The target is a C-type lysozyme inhibitor domain-containing protein from Rhodospirillales.

Target sequence: MNALEIAVFALALAGSGDPFVCQLQMNRVSCTNGYVASRNGQGNIEFDNGVEVLRLMDGTLAFSNGITTHWGSAGWVQFSNGMAVRRDRDGSFRSSNGLVCRAEGNMAAICAR

Starting minibinder sequence: QNIRRVEFSLDGTDFTITFDKKTKIVTVKNENTGKIYELDLSKYPKEDQVDVAANFIDYVLEEVNPDSGTEIYKKAYDLAEKLVDSVN

Co-folded model of the target and the binder:
């Protein structure tokens, strides 16, 4: 579990284009948009609001609130809520809503325009 | 022989990644848990297959990665290019 990964999940859950920052401390990532996640007893990522994120057998994700992902064209990952992200070669995630999420060292991520 | 295979370790977890050139199936196995992820690349246009494979591998490896992901994506893309090869 890392801050950039959680930032992308938090972006999908928020459904908002507002910038935010996530910080990893120990086994917990806290984001300024209100999302907080940790790894649960089953090893899955779980947000404090009760949403759990599962990796399926084809590597796609299933969120317990009903959001799913599938592999899109041209390197995009499509979310069932209409969002899409593309991972660029510098490791950042470009979102279809205009935000770009970038790692800031090993323990933080920033999602901003 | 149509099977390409790479073994490597990430943060104490051993992975085996295979690609069957005939079926276009990519497999990632976590050797520590025994969990296997499988993706059929034949469902995607050939020009997208390396990128799709890279995303698939990257997302699977992110499951165990404590870092913020830049080095993992570079590794996943290198593996996808090595295994999937856009020229046979």
């Amino acid at each position: 579990m890392n801050a950039l990964e959680i930032a992308v999940f938090a972006l999908a859950l928020a459904g908002s284009g507002d910038p935010f920052v996530c910080q990893l401390q120990m086994n917990r990532v806290s984001c300024t948009n209100g999302y907080v996640a940790s790894r649960n007893g089953q090893g899955n990522i779980e947000f404090d609001n009760g949403v759990e994120v599962l990796r399926l057998m084809d590597g796609t994700l299933a969120f317990s609130n009903g959001i799913t992902t599938h592999w899109g064209s041209a390197g995009w990952v499509q979310f069932s809520n209409g969002m899409a992200v593309r991972r660029d070669r510098d490791g950042s995630f470009r979102s279809s809503n205009g935000l770009v999420c970038r790692a800031e060292g090993n323990m933080a991520a920033i999602c901003a325009r | 022989q149509n099977i390409r295979r790479v073994e490597f370790s990430l943060d104490g977890t051993d992975f085996t990644i295979t690609f069957d050139k005939k079926t276009k199936i990519v497999t990632v196995k976590n050797e520590n848990t025994g969990k296997i992820y499988e993706l059929d690349l034949s469902k995607y246009p050939k020009e997208d297959q390396v990128d799709v494979a890279a995303n698939f591998i990257d997302y699977v490896l992110e499951e165990v990665n404590p870092d913020s992901g830049t080095e993992i994506y570079k590794k996943a893309y290198d593996l996808a290019e090595k295994l999937v090869d856009s020229v046979n």

Every structure and effect described here is a computed prediction, not a measurement.

## Variant 1: G69T

Per the model, G69T probably lowers affinity sharply. The binder's Gly69 sits in a loop and hydrogen-bonds through its backbone to target Arg87. With threonine, no reliable binding arrangement emerges, perhaps because the loop needs a shape that a branched side chain resists. The starting design remains the parent.

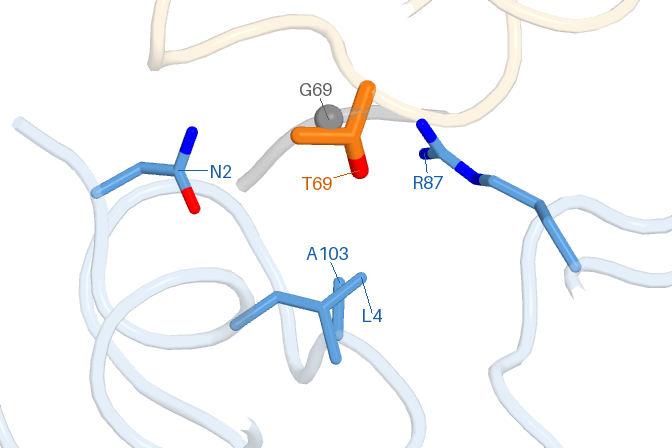
G69T, with the old residue in gray, the new in orange, and target Asn2, Leu4, Arg87 and Ala103 in blue. Dashes in these pictures mark polar contacts in a single prediction; the text goes by what most predictions agree on, which may be fewer bonds.

## Variant 2: N55Y

Taken alone, N55Y is predicted to tighten binding. In the binder's first helix, Asn55 lies against target Trp71 and hydrogen-bonds to the Gly75 backbone. The larger tyrosine keeps Trp71, reaches target Gly59 and Arg87, and bonds through its backbone to target Arg55.

The binder also shifts: its Tyr37 and Glu38 give up contacts around target Met57, while its Leu39 and Tyr44 engage target Asp58. Both the aromatic packing and the new seating may help. This variant becomes the parent.

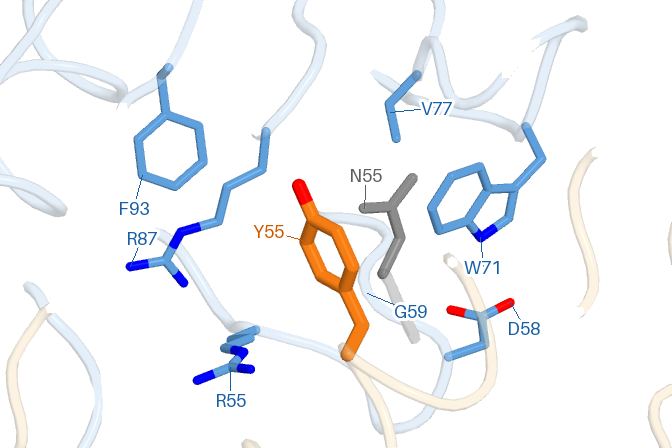
N55Y among target Arg55, Asp58, Gly59, Trp71 and Arg87.

## Variant 3: Y44L

When it comes to Y44L, predicted binding gets much worse. The binder's loop residue Tyr44 rests against target Asp58 and Trp71 and hydrogen-bonds to the former. Leucine, with neither ring nor hydroxyl, only grazes target Gly72. The binder moves and its Leu39 also leaves target Asp58, suggesting that the tyrosine anchors this region.

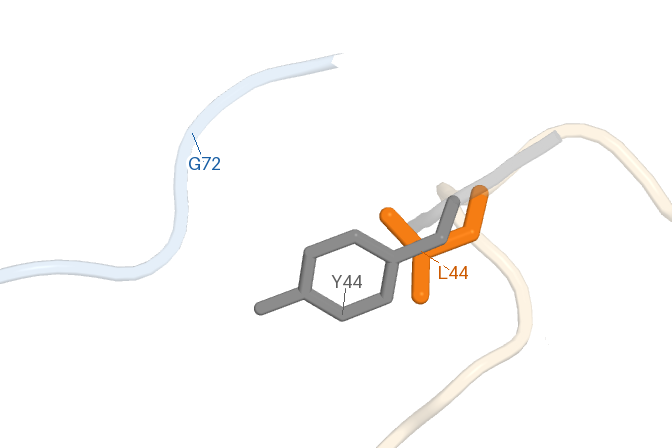
Y44L near target Gly72, with the old binder laid onto the new pose.

## Variant 4: K74Y

Predicted affinity for K74Y is severely compromised. In the binder's second helix, Lys74 contacts target Asp90, whereas tyrosine meets target Arg89. Removing a positive charge beside an acidic residue is a plausible cost, and binder Asp51 also loses touch with target Gly75.

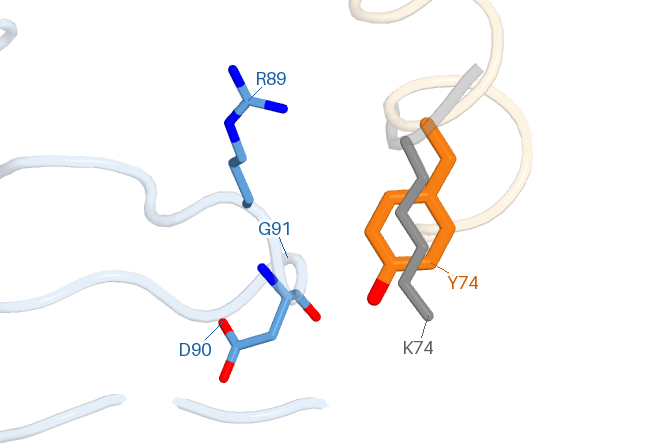
K74Y beside target Arg89, Asp90 and Gly91.

## Variant 5: V52G

Following V52G, the target is expected to be bound far more weakly. Val52, in the binder's first helix, presses against target Trp71, and the glycine variant cannot be placed with confidence. Glycine removes that hydrophobic contact and may also destabilize the helix.

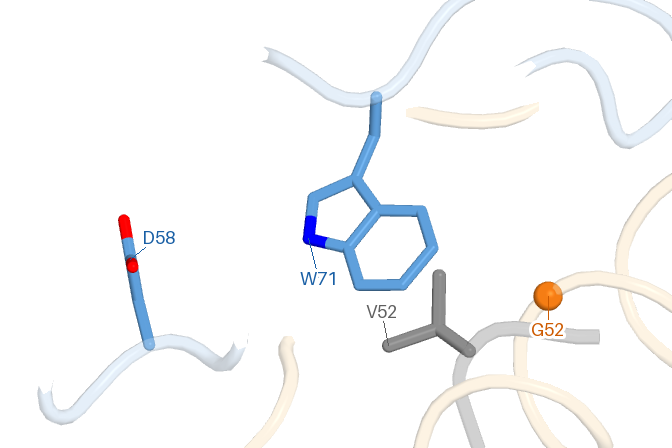
V52G near target Asp58 and Trp71.

## Variant 6: F56Y

The modelled complex with F56Y is much less tightly bound than the parent's. Phe56, also in the binder's first helix, lies against target Met57. Adding just a hydroxyl leaves no dependable pose, possibly because this nonpolar contact cannot accommodate a polar group.

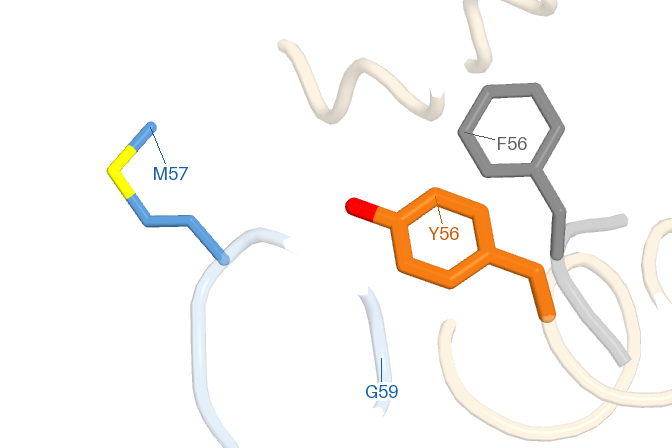
F56Y beside target Met57 and Gly59.

## Variant 7: S68G

Per the model, S68G probably boosts affinity. The backbone of binder loop residue Ser68 hydrogen-bonds to target Asn2, while glycine makes no lasting contact. The contacts therefore do not explain the gain, though glycine may relieve loop strain. The parent now carries N55Y and S68G.

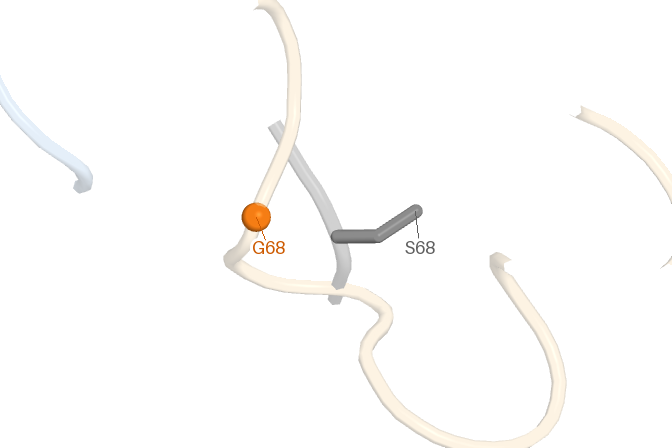
S68G, with no target residue close enough to be drawn.

## Variant 8: Y55F

On its own, Y55F is predicted to bind far less tightly than the parent. Like Tyr55, the binder's Phe55 contacts target Trp71 and Arg87, but it exchanges target Gly59 and the backbone bond to Arg55 for Val77 and Phe93. The hydroxyl may help position the ring, although it has no evident hydrogen-bond partner on the target.

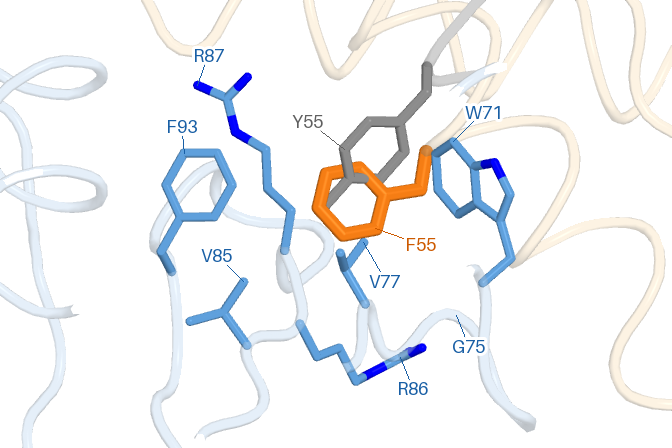
Y55F among target Trp71, Val77, Arg87 and Phe93.

## Variant 9: E47Q

With E47Q, computed binding gets much worse. Glu47, in the binder's first helix, only brushes target Ser73 and Ala74, and glutamine holds no steady contact. Binder Asp48 also leaves target Trp71. The lost charge may matter, but these small contact changes hardly explain so large a drop.

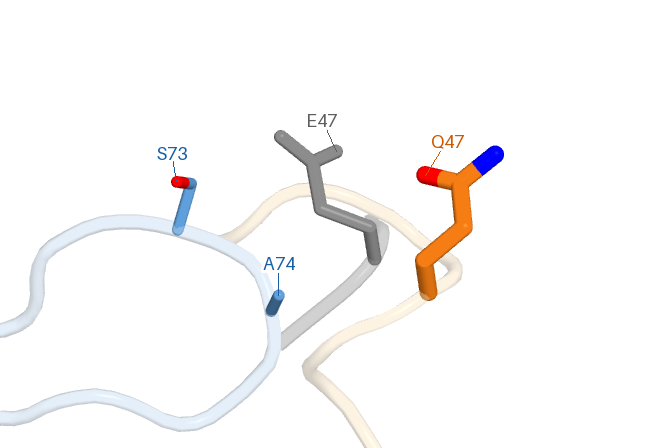
E47Q near target Ser73 and Ala74.

## Variant 10: Y73I

Modelled affinity for Y73I is greatly reduced. Tyr73, in the binder's second helix, spans target Arg87 and Gly91, while the shorter isoleucine reaches only Arg87. Binder Thr70 loses Gly91 too, and binder Tyr55 loses its backbone bond to target Arg55. The ring's reach seems to steady more than its own contacts.

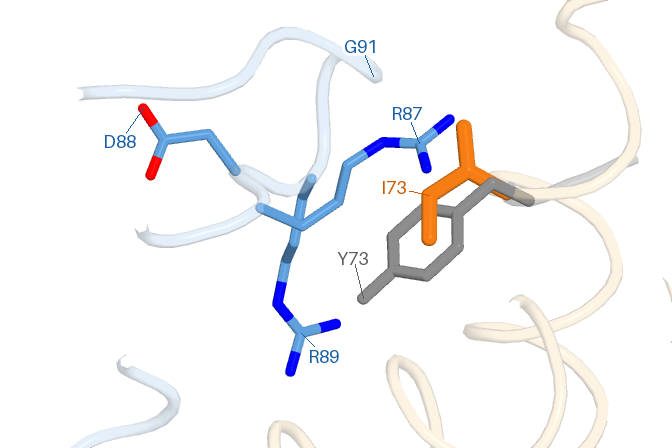
Y73I beside target Arg87, Asp88, Arg89 and Gly91.

## Variant 11: Y59W

Following Y59W, the target is predicted to be held much more weakly. Tyr59, in the binder's first helix, lies along target Arg55, Leu56 and Met57. Tryptophan keeps Arg55 but otherwise meets target Phe9, Leu61, Trp71 and Phe93, as the binder shifts and its Leu39 and Tyr44 release target Asp58. The new hydrophobic contacts apparently cannot repay the lost seating.

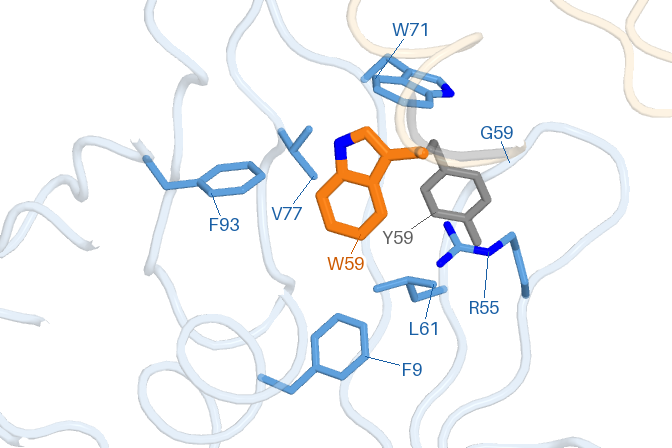
Y59W among target Phe9, Arg55, Leu61, Trp71 and Phe93, with the old binder laid onto the new pose.

## Variant 12: E62H

The complex with E62H is expected to be less tight than the parent's. Glu62, in the binder's first helix, forms a salt bridge with target Arg55 despite lying near the like-charged target Glu5. Histidine only skims target Asn2 and Arg55, so losing the bridge probably outweighs any relief from repulsion.

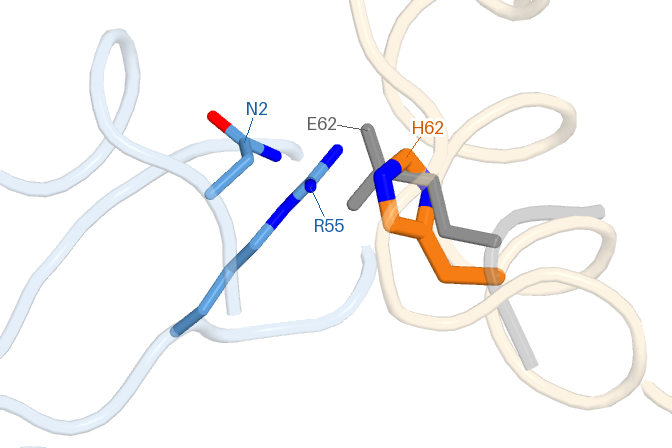
E62H near target Asn2 and Arg55.

## Variant 13: P66N

Per the model, P66N probably lowers affinity steeply. The binder's loop residue Pro66 lightly touches target Met1 and Asn2, whereas asparagine grazes target Arg39. The binder moves, again taking its Leu39 and Tyr44 off target Asp58. Proline's value may lie in stiffening the loop.

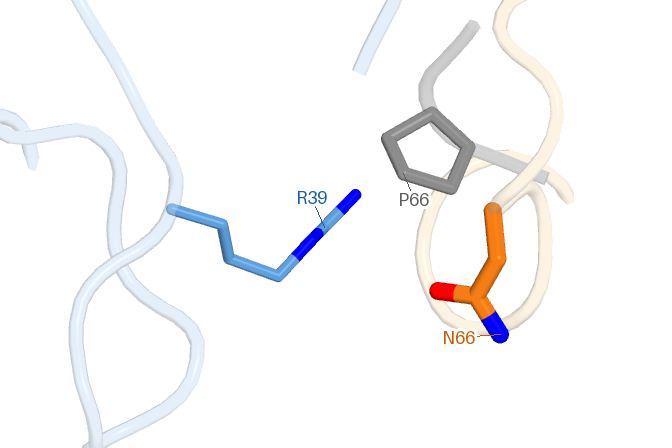
P66N near target Arg39, with the old binder laid onto the new pose.

## Variant 14: Y73R

Taken alone, Y73R is expected to bind far less tightly than the parent. Where binder Tyr73 lies against target Arg87 and Gly91, arginine yields no trustworthy pose. It removes the aromatic ring and may be repelled by target Arg87.

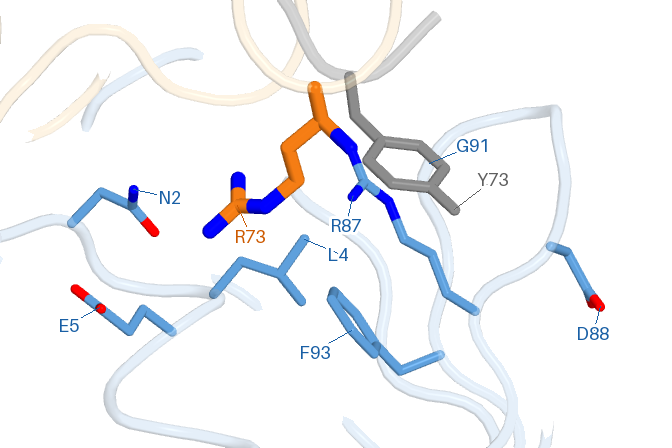
Y73R among target Glu5, Arg87, Asp88, Gly91 and Phe93.

## Variant 15: Y55L

When it comes to Y55L, modelled binding gets much worse. Leucine keeps target Trp71 but trades the tyrosine's contacts with target Arg55, Gly59 and Arg87 for Gly75 and Val77. The binder also slides off target Asp58. Together with Y55F, this suggests that hydrophobicity alone is not enough here.

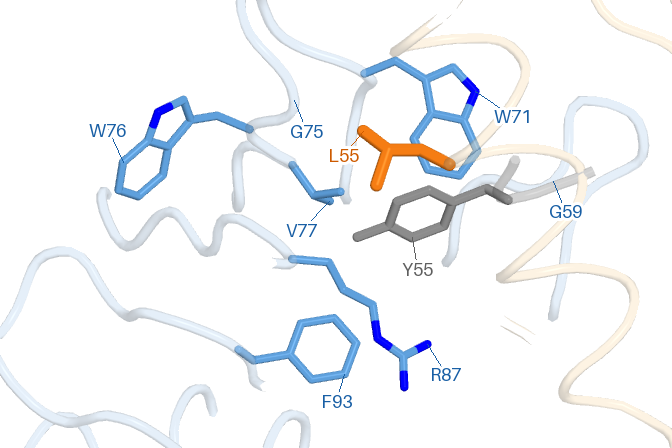
Y55L among target Gly59, Trp71, Gly75, Val77 and Arg87.

## Variant 16: Y73Q

Predicted affinity for Y73Q is badly compromised. Binder Tyr73's packing against target Arg87 and Gly91 gives way to an uncertain arrangement. Since nonpolar, charged and neutral polar replacements all fare poorly, the missing aromatic side chain is the likely common cause.

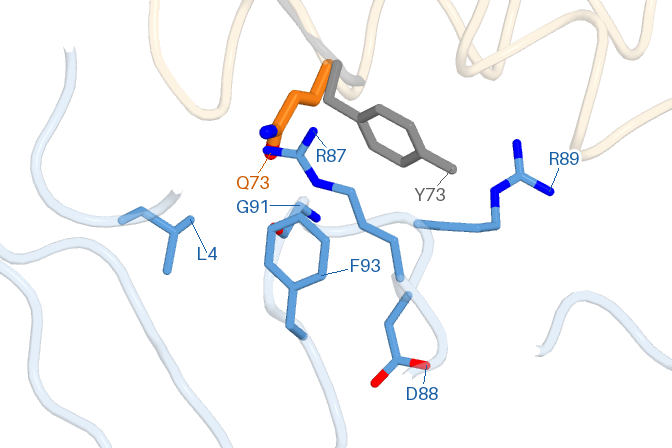
Y73Q near target Arg87, Arg89 and Gly91, with the variant laid onto the parent's pose.

## Variant 17: D48N

Following D48N, the target is predicted to be bound better than by the parent. Asp48, in the binder's first helix, contacts target Trp71 and Ser73 and hydrogen-bonds to the backbone of Ala74 and Gly75. Asparagine gives up Ser73, keeps the rest and adds a bond to the target's Gly72 backbone, plausibly because its amide can donate hydrogen bonds as well as accept them. Binder Glu47 now rests on target Ser73 and bonds to the Ala74 backbone. The substitution is kept.

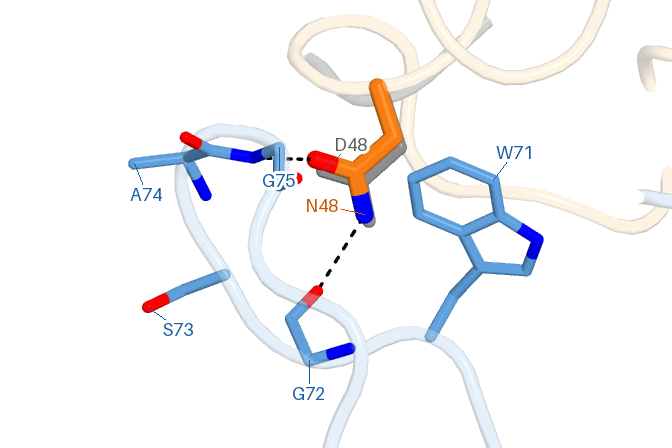
D48N beside target Trp71, Gly72, Ser73, Ala74 and Gly75.

## What the predictions favor

The best design combines N55Y, S68G and D48N, and is predicted to bind far better than the starting design, with a confidently modelled interface.

Final sequence: QNIRRVEFSLDGTDFTITFDKKTKIVTVKNENTGKIYELDLSKYPKENQVDVAAYFIDYVLEEVNPDGGTEIYKKAYDLAEKLVDSVN

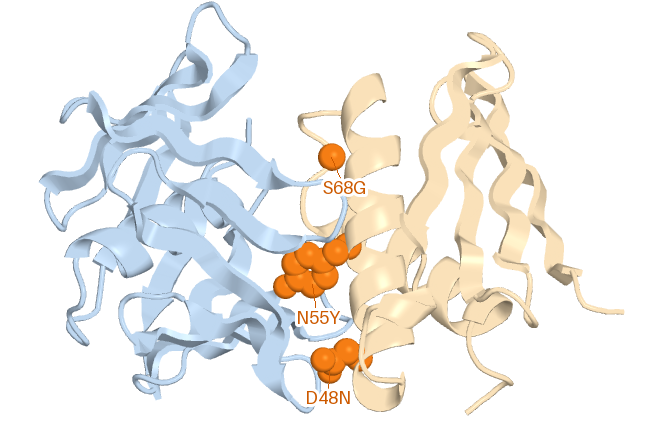
The final complex, with the target pale blue, the binder pale orange, and the N55Y, S68G and D48N substitutions as orange spheres.

The predictions favor surrounding target Trp71 with the binder's Tyr44, Asn48, Val52 and Tyr55. These supply aromatic and aliphatic packing, plus an amide that bonds to the neighboring target backbone. Binder Leu39 and Tyr44 hold target Asp58, binder Phe56 and Tyr59 cover target Met57, and binder Tyr73 lies across target Arg87 and Gly91. Complementary charge is favored too, with binder Glu62 facing target Arg55 and binder Lys74 beside target Asp90. The binder's Glu47, Pro66, Gly68 and Gly69 are also preferred, the last three possibly for loop shape.

The predictions argue against removing those charges, stripping the side chain from binder position 52, or shifting the binder off target Asp58. They also discourage treating aromatic residues as interchangeable: even Y55F, F56Y and Y59W carry large predicted penalties.